# Substitutions in a nanobody against a Sulfodiicoccus protein

The target is the calcium binding protein SSO6904 domain-containing protein from Sulfodiicoccus acidiphilus.

Target sequence: MMEDPDFKELRKFKGKVDVKGVESILQEVVSEIEMGSSVTNALIYVYSLHYSEVRSYRELFNVITKLMEKFAGKLGADNVANLIRDSLK

Starting nanobody, numbered sequentially along the chain: EVQLVESGGGLVQTGDSLRLSCAASGSTSNIRSSAWFRQAPGKQRELVARVDSDGSTNYADFAKVRFTISRDTAKQTVYLQMSSLRPEDTAVYYCAVQKSGIIYWGQGTQVTVSS

Computed backbone of the complex, before any changes:
Amino acid sequence: MMEDPDFKELRKFKGKVDVKGVESILQEVVSEIEMGSSVTNALIYVYSLHYSEVRSYRELFNVITKLMEKFAGKLGADNVANLIRDSLK
Amino acid sequence: EVQLVESGGGLVQTGDSLRLSCAASGSTSNIRSSAWFRQAPGKQRELVARVDSDGSTNYADFAKVRFTISRDTAKQTVYLQMSSLRPEDTAVYYCAVQKSGIIYWGQGTQVTVSS
């Protein structure tokens, strides 16, 4: 994951986003996946609940979507979320 | 905080039916979903069935025909009705409740299906 171009792209957003808000959305996505939702359905559902923030940071959430779809199965959704959060701090 | 108490597990024979119960207590308002998972020895925990707050349900492929999840909101209890049980269904069955991005787990109840 660390060498993935989309993960490296997260650096563009460091210091420019509400990390607490993003972390809260990621925690909700992780809990959906852990309760058996597909990655795609989890993202759709949670993003709809947080439409205003997702729209305000559209490029960031597009990158988050790509990373979750690529790595959540391999690494676990919670690990992907933690790596994203740490990259944005 | 949500506390979960599971019951109804046991030793049964192939073809038997069994109903598992999961009673929820504590801060039970605004629960997003409730689910049953199972874990057989040496295997990863897997979803059996989930019921969402709007009443919609989701089942693993192995459970779609033989198992039914249901909810009694007055009793704050979630059930898993299992029928036509097979030795492959032998596992610890866990109740789970999702609220505010957090998953609460029960202690698990053993189901053993003999041939």

All structures and binding effects described here are computed predictions, not measurements.

## Step 1: R50K and I102V

The binder's R50, in CDR2, lies against target M35 and hydrogen-bonds to its backbone, while I102, in CDR3, grazes target Q27 and S31. With R50K and I102V, predicted affinity is essentially unchanged, and the starting design remains the parent. Lysine reproduces arginine's contacts and valine still brushes target S31, which probably explains the tie.

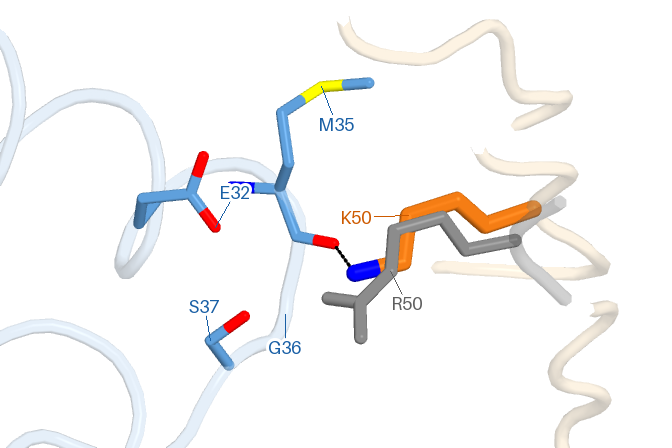
R50K near target E32, M35, G36 and S37, with the old side chain gray, the new one orange and target residues blue. Dashes in these pictures mark polar contacts in a single prediction; the text follows the consensus of the predictions, so the two can differ.

## Step 2: S33L and G101D

S33L enlarges a CDR1 serine at the edge of target M35, and G101D replaces a CDR3 glycine that skims target Q27, E28 and S31. The variant ranks far worse and is dropped. It has no reliable pose; aspartate may be repelled by target E28, or leucine may crowd the target helix.

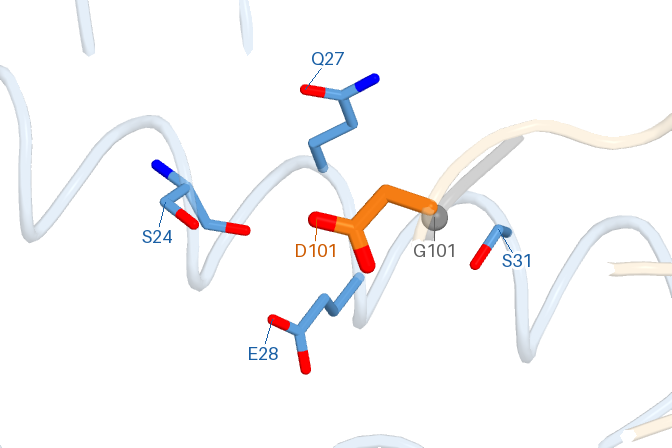
G101D overlaid on the parent's pose, beside target S24, Q27, E28 and S31.

## Step 3: R32Y and S33D

In CDR1, binder R32 forms a salt bridge with target E32 and both hydrogen-bonds to and leans on target Y45; neighboring S33 just reaches target M35. R32Y with S33D brings a large predicted loss, and the nanobody cannot be placed with confidence. Removing a positive charge while adding a negative one probably suits this acidic patch poorly.

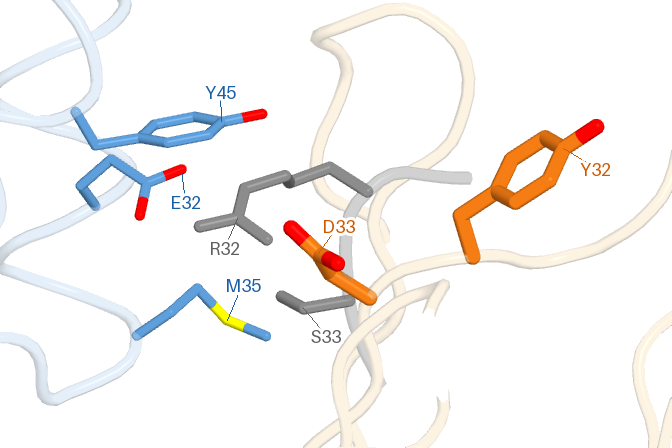
R32Y and S33D overlaid on the parent's pose, with target E32, M35 and Y45.

## Step 4: S33N and G101P

S33N and G101P alter two light contacts, the serine's with target M35 and the glycine's with target Q27, E28 and S31. Predicted affinity rises, and this design becomes the parent.

Binder P101 rests against target Q27 and E28, whereas N33 only grazes target E32 and M35. New hydrogen bonds join binder R50 to the backbone of target G36, and binder S100 to target S31. Proline plausibly stiffens CDR3 while offering its ring to the helix, although its effect cannot be separated from the asparagine's.

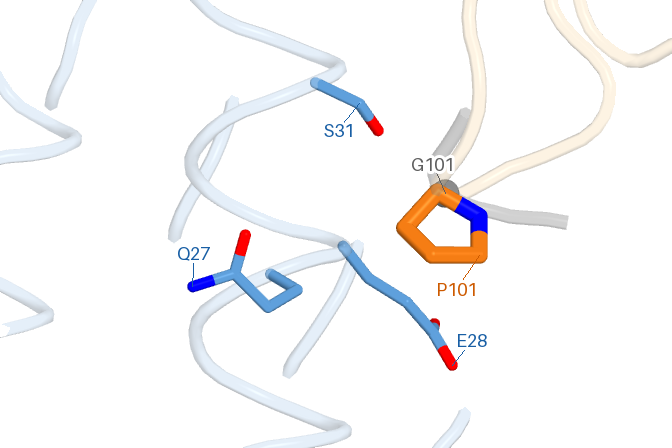
G101P beside target Q27, E28 and S31.

## Step 5: R32K and S100R

R32K shortens the side chain that pairs with target E32 and lies against Y45, while S100R replaces the CDR3 serine hydrogen-bonded to target S31. Predicted affinity falls sharply. No dependable pose emerges, even though the charge at binder position 32 survives. Lysine may be unable to replace arginine's flat, multiply bonding guanidinium group, or position 100 may lack room for a long side chain.

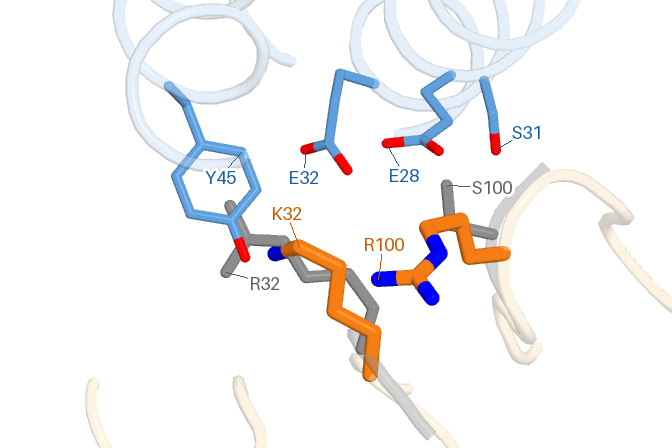
S100R and R32K with target E28, S31, E32 and Y45.

## Step 6: R50M and I103N

Binder R50 hydrogen-bonds to the backbone of target M35 and G36, and I103, in CDR3, covers target S31, E34 and M35. Together, R50M and I103N rank far worse, leaving the placement uncertain. Either could be responsible: methionine's side chain cannot donate those hydrogen bonds, and asparagine puts a polar amide where a hydrophobic group met target M35.

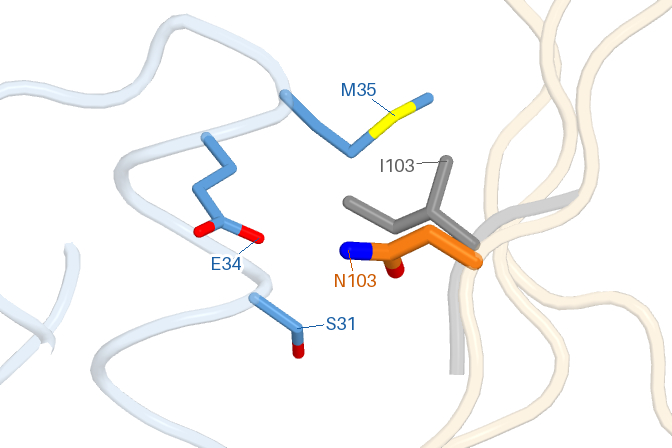
I103N overlaid on the parent's pose, near target S31, E34 and M35.

## Step 7: R50K and I102V

R50K and I102V return, now on the parent carrying N33 and P101. Here R50 lies against target M35 and bonds to the backbone of M35 and G36, while binder I102 has no consistent target contact. The result is a predicted gain, and both substitutions are carried forward.

K50 keeps the bond to target M35 and reaches S37 in the adjoining loop, in place of G36; V102 brushes target S31. The backbone of binder P101 takes over from S100 in bonding to that serine, while binder A96 and Q98 lose packing against target M35 and S31, respectively. These trades do not clearly explain the gain. Since the same pair was neutral in step 1, its benefit appears to depend on N33, P101 or both.

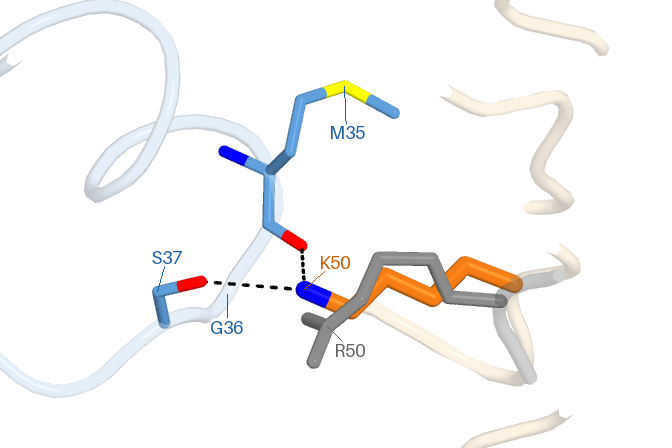
R50K beside target M35, G36 and S37.

## Step 8: N33K and V102F

Binder N33 and V102 make only glancing contact with target M35 and S31, respectively. Enlarging them through N33K and V102F produces a large predicted loss.

K33 actually gains a salt bridge to target E32, packing against M35 and a hydrogen bond to S37, while F102 finds no steady partner. Some packing is added elsewhere, but binder K50 loses both its hydrogen bonds and P101 loses its bond to target S31. K33 may compete with K50 for the same spot, making its new contacts a poor exchange.

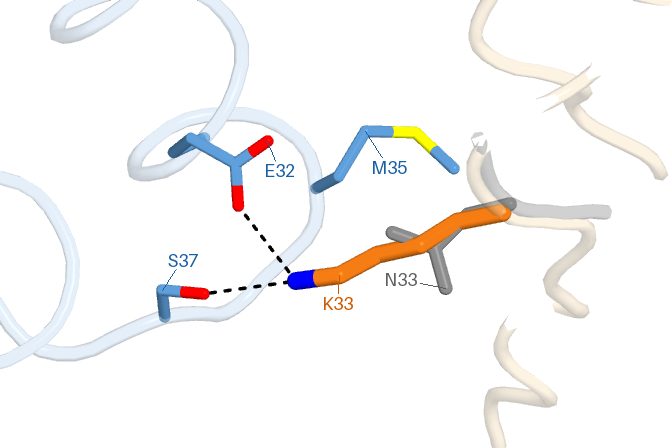
N33K with target E32, M35 and S37.

## Step 9: N33D and K50I

N33D changes the asparagine bordering target M35, and K50I replaces the lysine bonded to target M35 and S37. The design ranks far below the parent and has no trustworthy pose. Isoleucine's side chain cannot supply those bonds, and aspartate near target E32 probably adds repulsion.

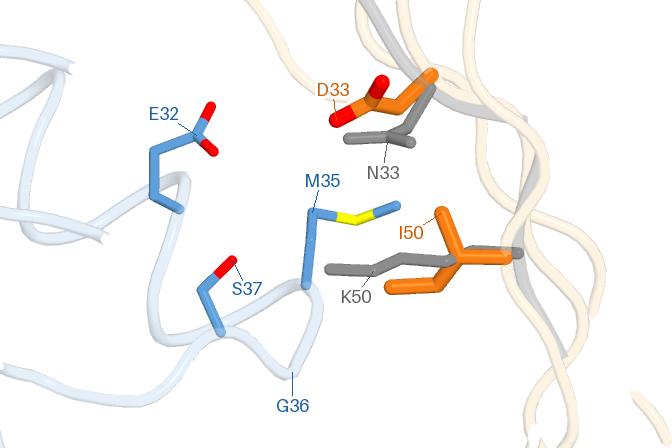
K50I and N33D overlaid on the parent's pose, with target E32, M35, G36 and S37.

## Step 10: R32P and S100Y

Binder R32 still engages target E32 and Y45, whereas S100 now only skims target E28 and S31. With R32P and S100Y, predicted affinity falls steeply and the pose becomes uncertain. Losing the salt bridge is a likely cause, though proline could also distort CDR1 and tyrosine could crowd the helix.

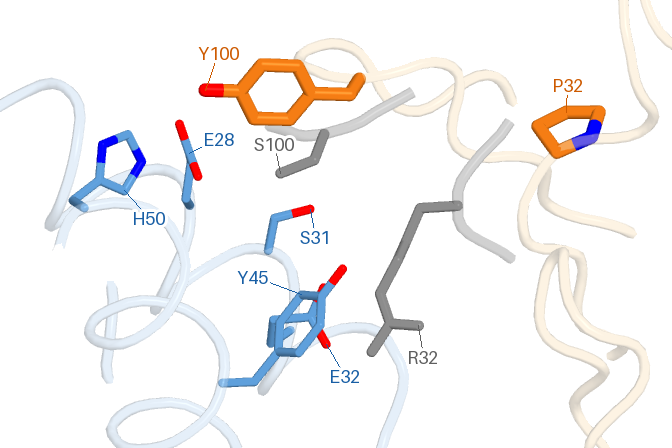
S100Y and R32P overlaid on the parent's pose, near target E28, S31, E32 and Y45.

## Step 11: P101V and I103A

P101V removes the ring lying against target Q27 and E28, and I103A trims a side chain resting on target M35. A large predicted loss follows, with no convincing placement. Both replacements are nonpolar, suggesting that proline's rigidity, isoleucine's reach or both matter beyond hydrophobicity alone.

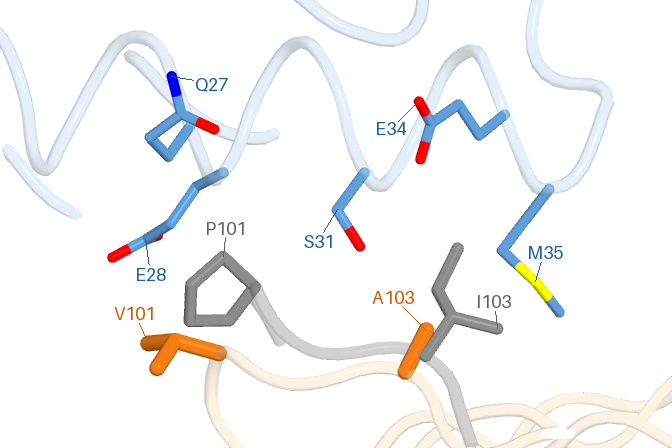
P101V and I103A overlaid on the parent's pose, with target Q27, E28, S31, E34 and M35.

## Step 12: Q98F and P101N

In CDR3, Q98 hydrogen-bonds to target S31 and E32 and lies against M35, while binder P101 meets target Q27, E28 and S31. Q98F with P101N ranks far worse, and the modelled complex is unreliable. Phenylalanine cannot reproduce the amide's hydrogen bonds, and asparagine may loosen the loop.

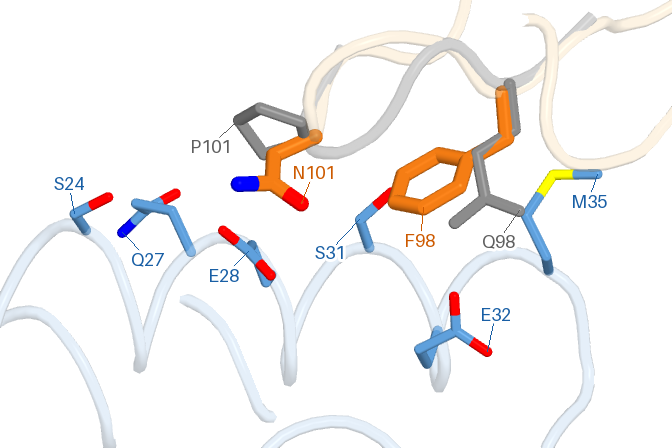
P101N and Q98F overlaid on the parent's pose, near target Q27, E28, S31, E32 and M35.

## Step 13: Q98D and P101I

Q98D puts an acid in place of the glutamine bonded to target S31 and E32, and P101I replaces the proline against target Q27 and E28. Predicted affinity falls a long way, without a well-defined pose. Aspartate is shorter and probably repelled by target E32, while isoleucine lacks proline's backbone constraint.

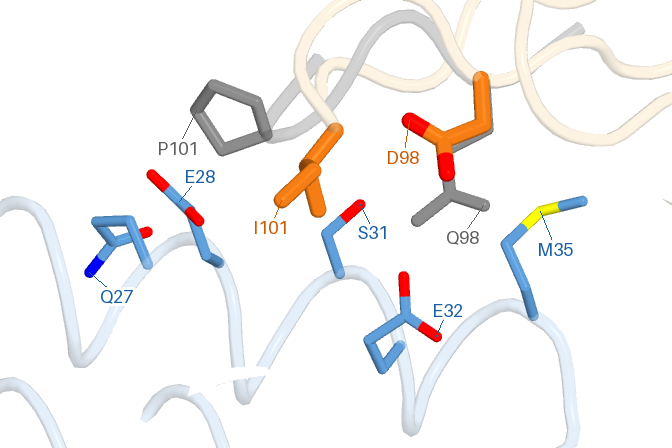
P101I and Q98D overlaid on the parent's pose, with target Q27, E28, S31, E32 and M35.

## Step 14: R32T and Q98Y

R32T and Q98Y replace both binder side chains that bond to target E32. The variant ranks worse and is set aside. The nanobody adopts a different pose: T32 has no stable contact, while Y98 sits against target T40, I44 and T65 and hydrogen-bonds to E69. This alternative fit may cushion the predicted loss, but it does not show that tyrosine suits the original site.

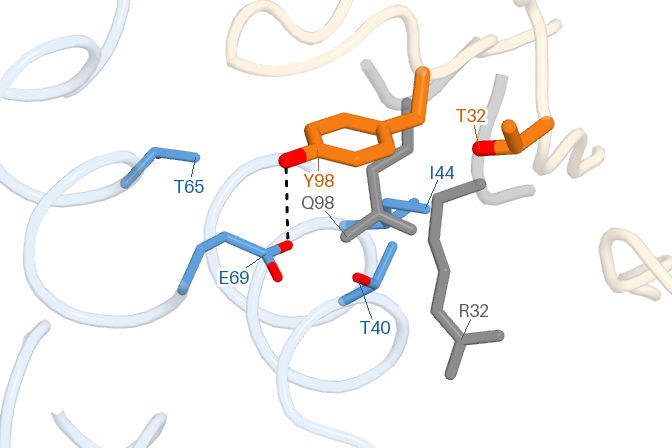
Q98Y and R32T, with the parent overlaid on the variant's pose, beside target T40, I44, T65 and E69.

## Step 15: R32Y and P101L

R32Y replaces the arginine contacting target E32 and Y45, and P101L the proline against target Q27 and E28. The predicted loss is large, and no pose is well supported. Added bulk apparently cannot make up for the missing charge, the missing loop constraint or both.

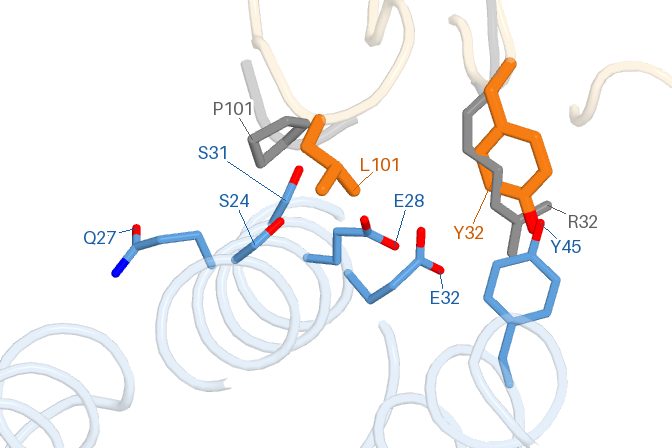
P101L and R32Y overlaid on the parent's pose, near target Q27, E28, E32 and Y45.

## Step 16: R32T and I103K

R32T removes the arginine paired with target E32, while I103K replaces the isoleucine on target M35. This design ranks far worse and cannot be positioned reliably, so the parent stands. Net charge is preserved, but the positive group moves from an acidic partner toward a nonpolar one, probably a poor match.

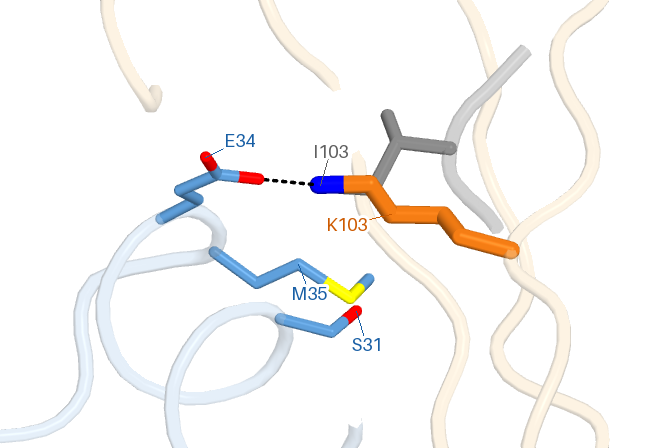
I103K with target S31, E34 and M35.

## What the target wants from a binder

The best design comes from step 7. It carries S33N, R50K, G101P and I102V, has a confidently predicted interface and ranks far better than the start.

Final sequence: EVQLVESGGGLVQTGDSLRLSCAASGSTSNIRNSAWFRQAPGKQRELVAKVDSDGSTNYADFAKVRFTISRDTAKQTVYLQMSSLRPEDTAVYYCAVQKSPVIYWGQGTQVTVSS

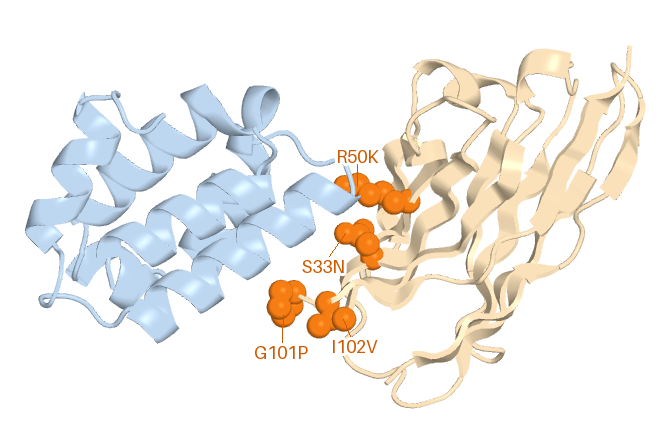
The final complex, with the target pale blue, the binder pale orange and side chains that differ from the start as orange spheres.

The predictions favor a binder that surrounds target M35 while satisfying the polar groups beside it. Framework F37 and CDR3 I103 supply the hydrophobic cover, helped by Q98, whose neutral amide bonds to target S31 and E32. Arginine at binder position 32 pairs with target E32 and rests on Y45. Position 50 favors a long, positive hydrogen-bond donor for the end of the helix and its adjoining loop, with lysine plus V102 preferred once N33 and P101 are present. That proline fits against target Q27 and E28.

The predictions disfavor acids at binder positions 33, 98 and 101, large residues at 33 and 100, nonpolar ones at 50, small or polar ones at 103, and replacing R32, Q98 or P101. Because every substitution came with a partner, these preferences for individual positions remain inferences.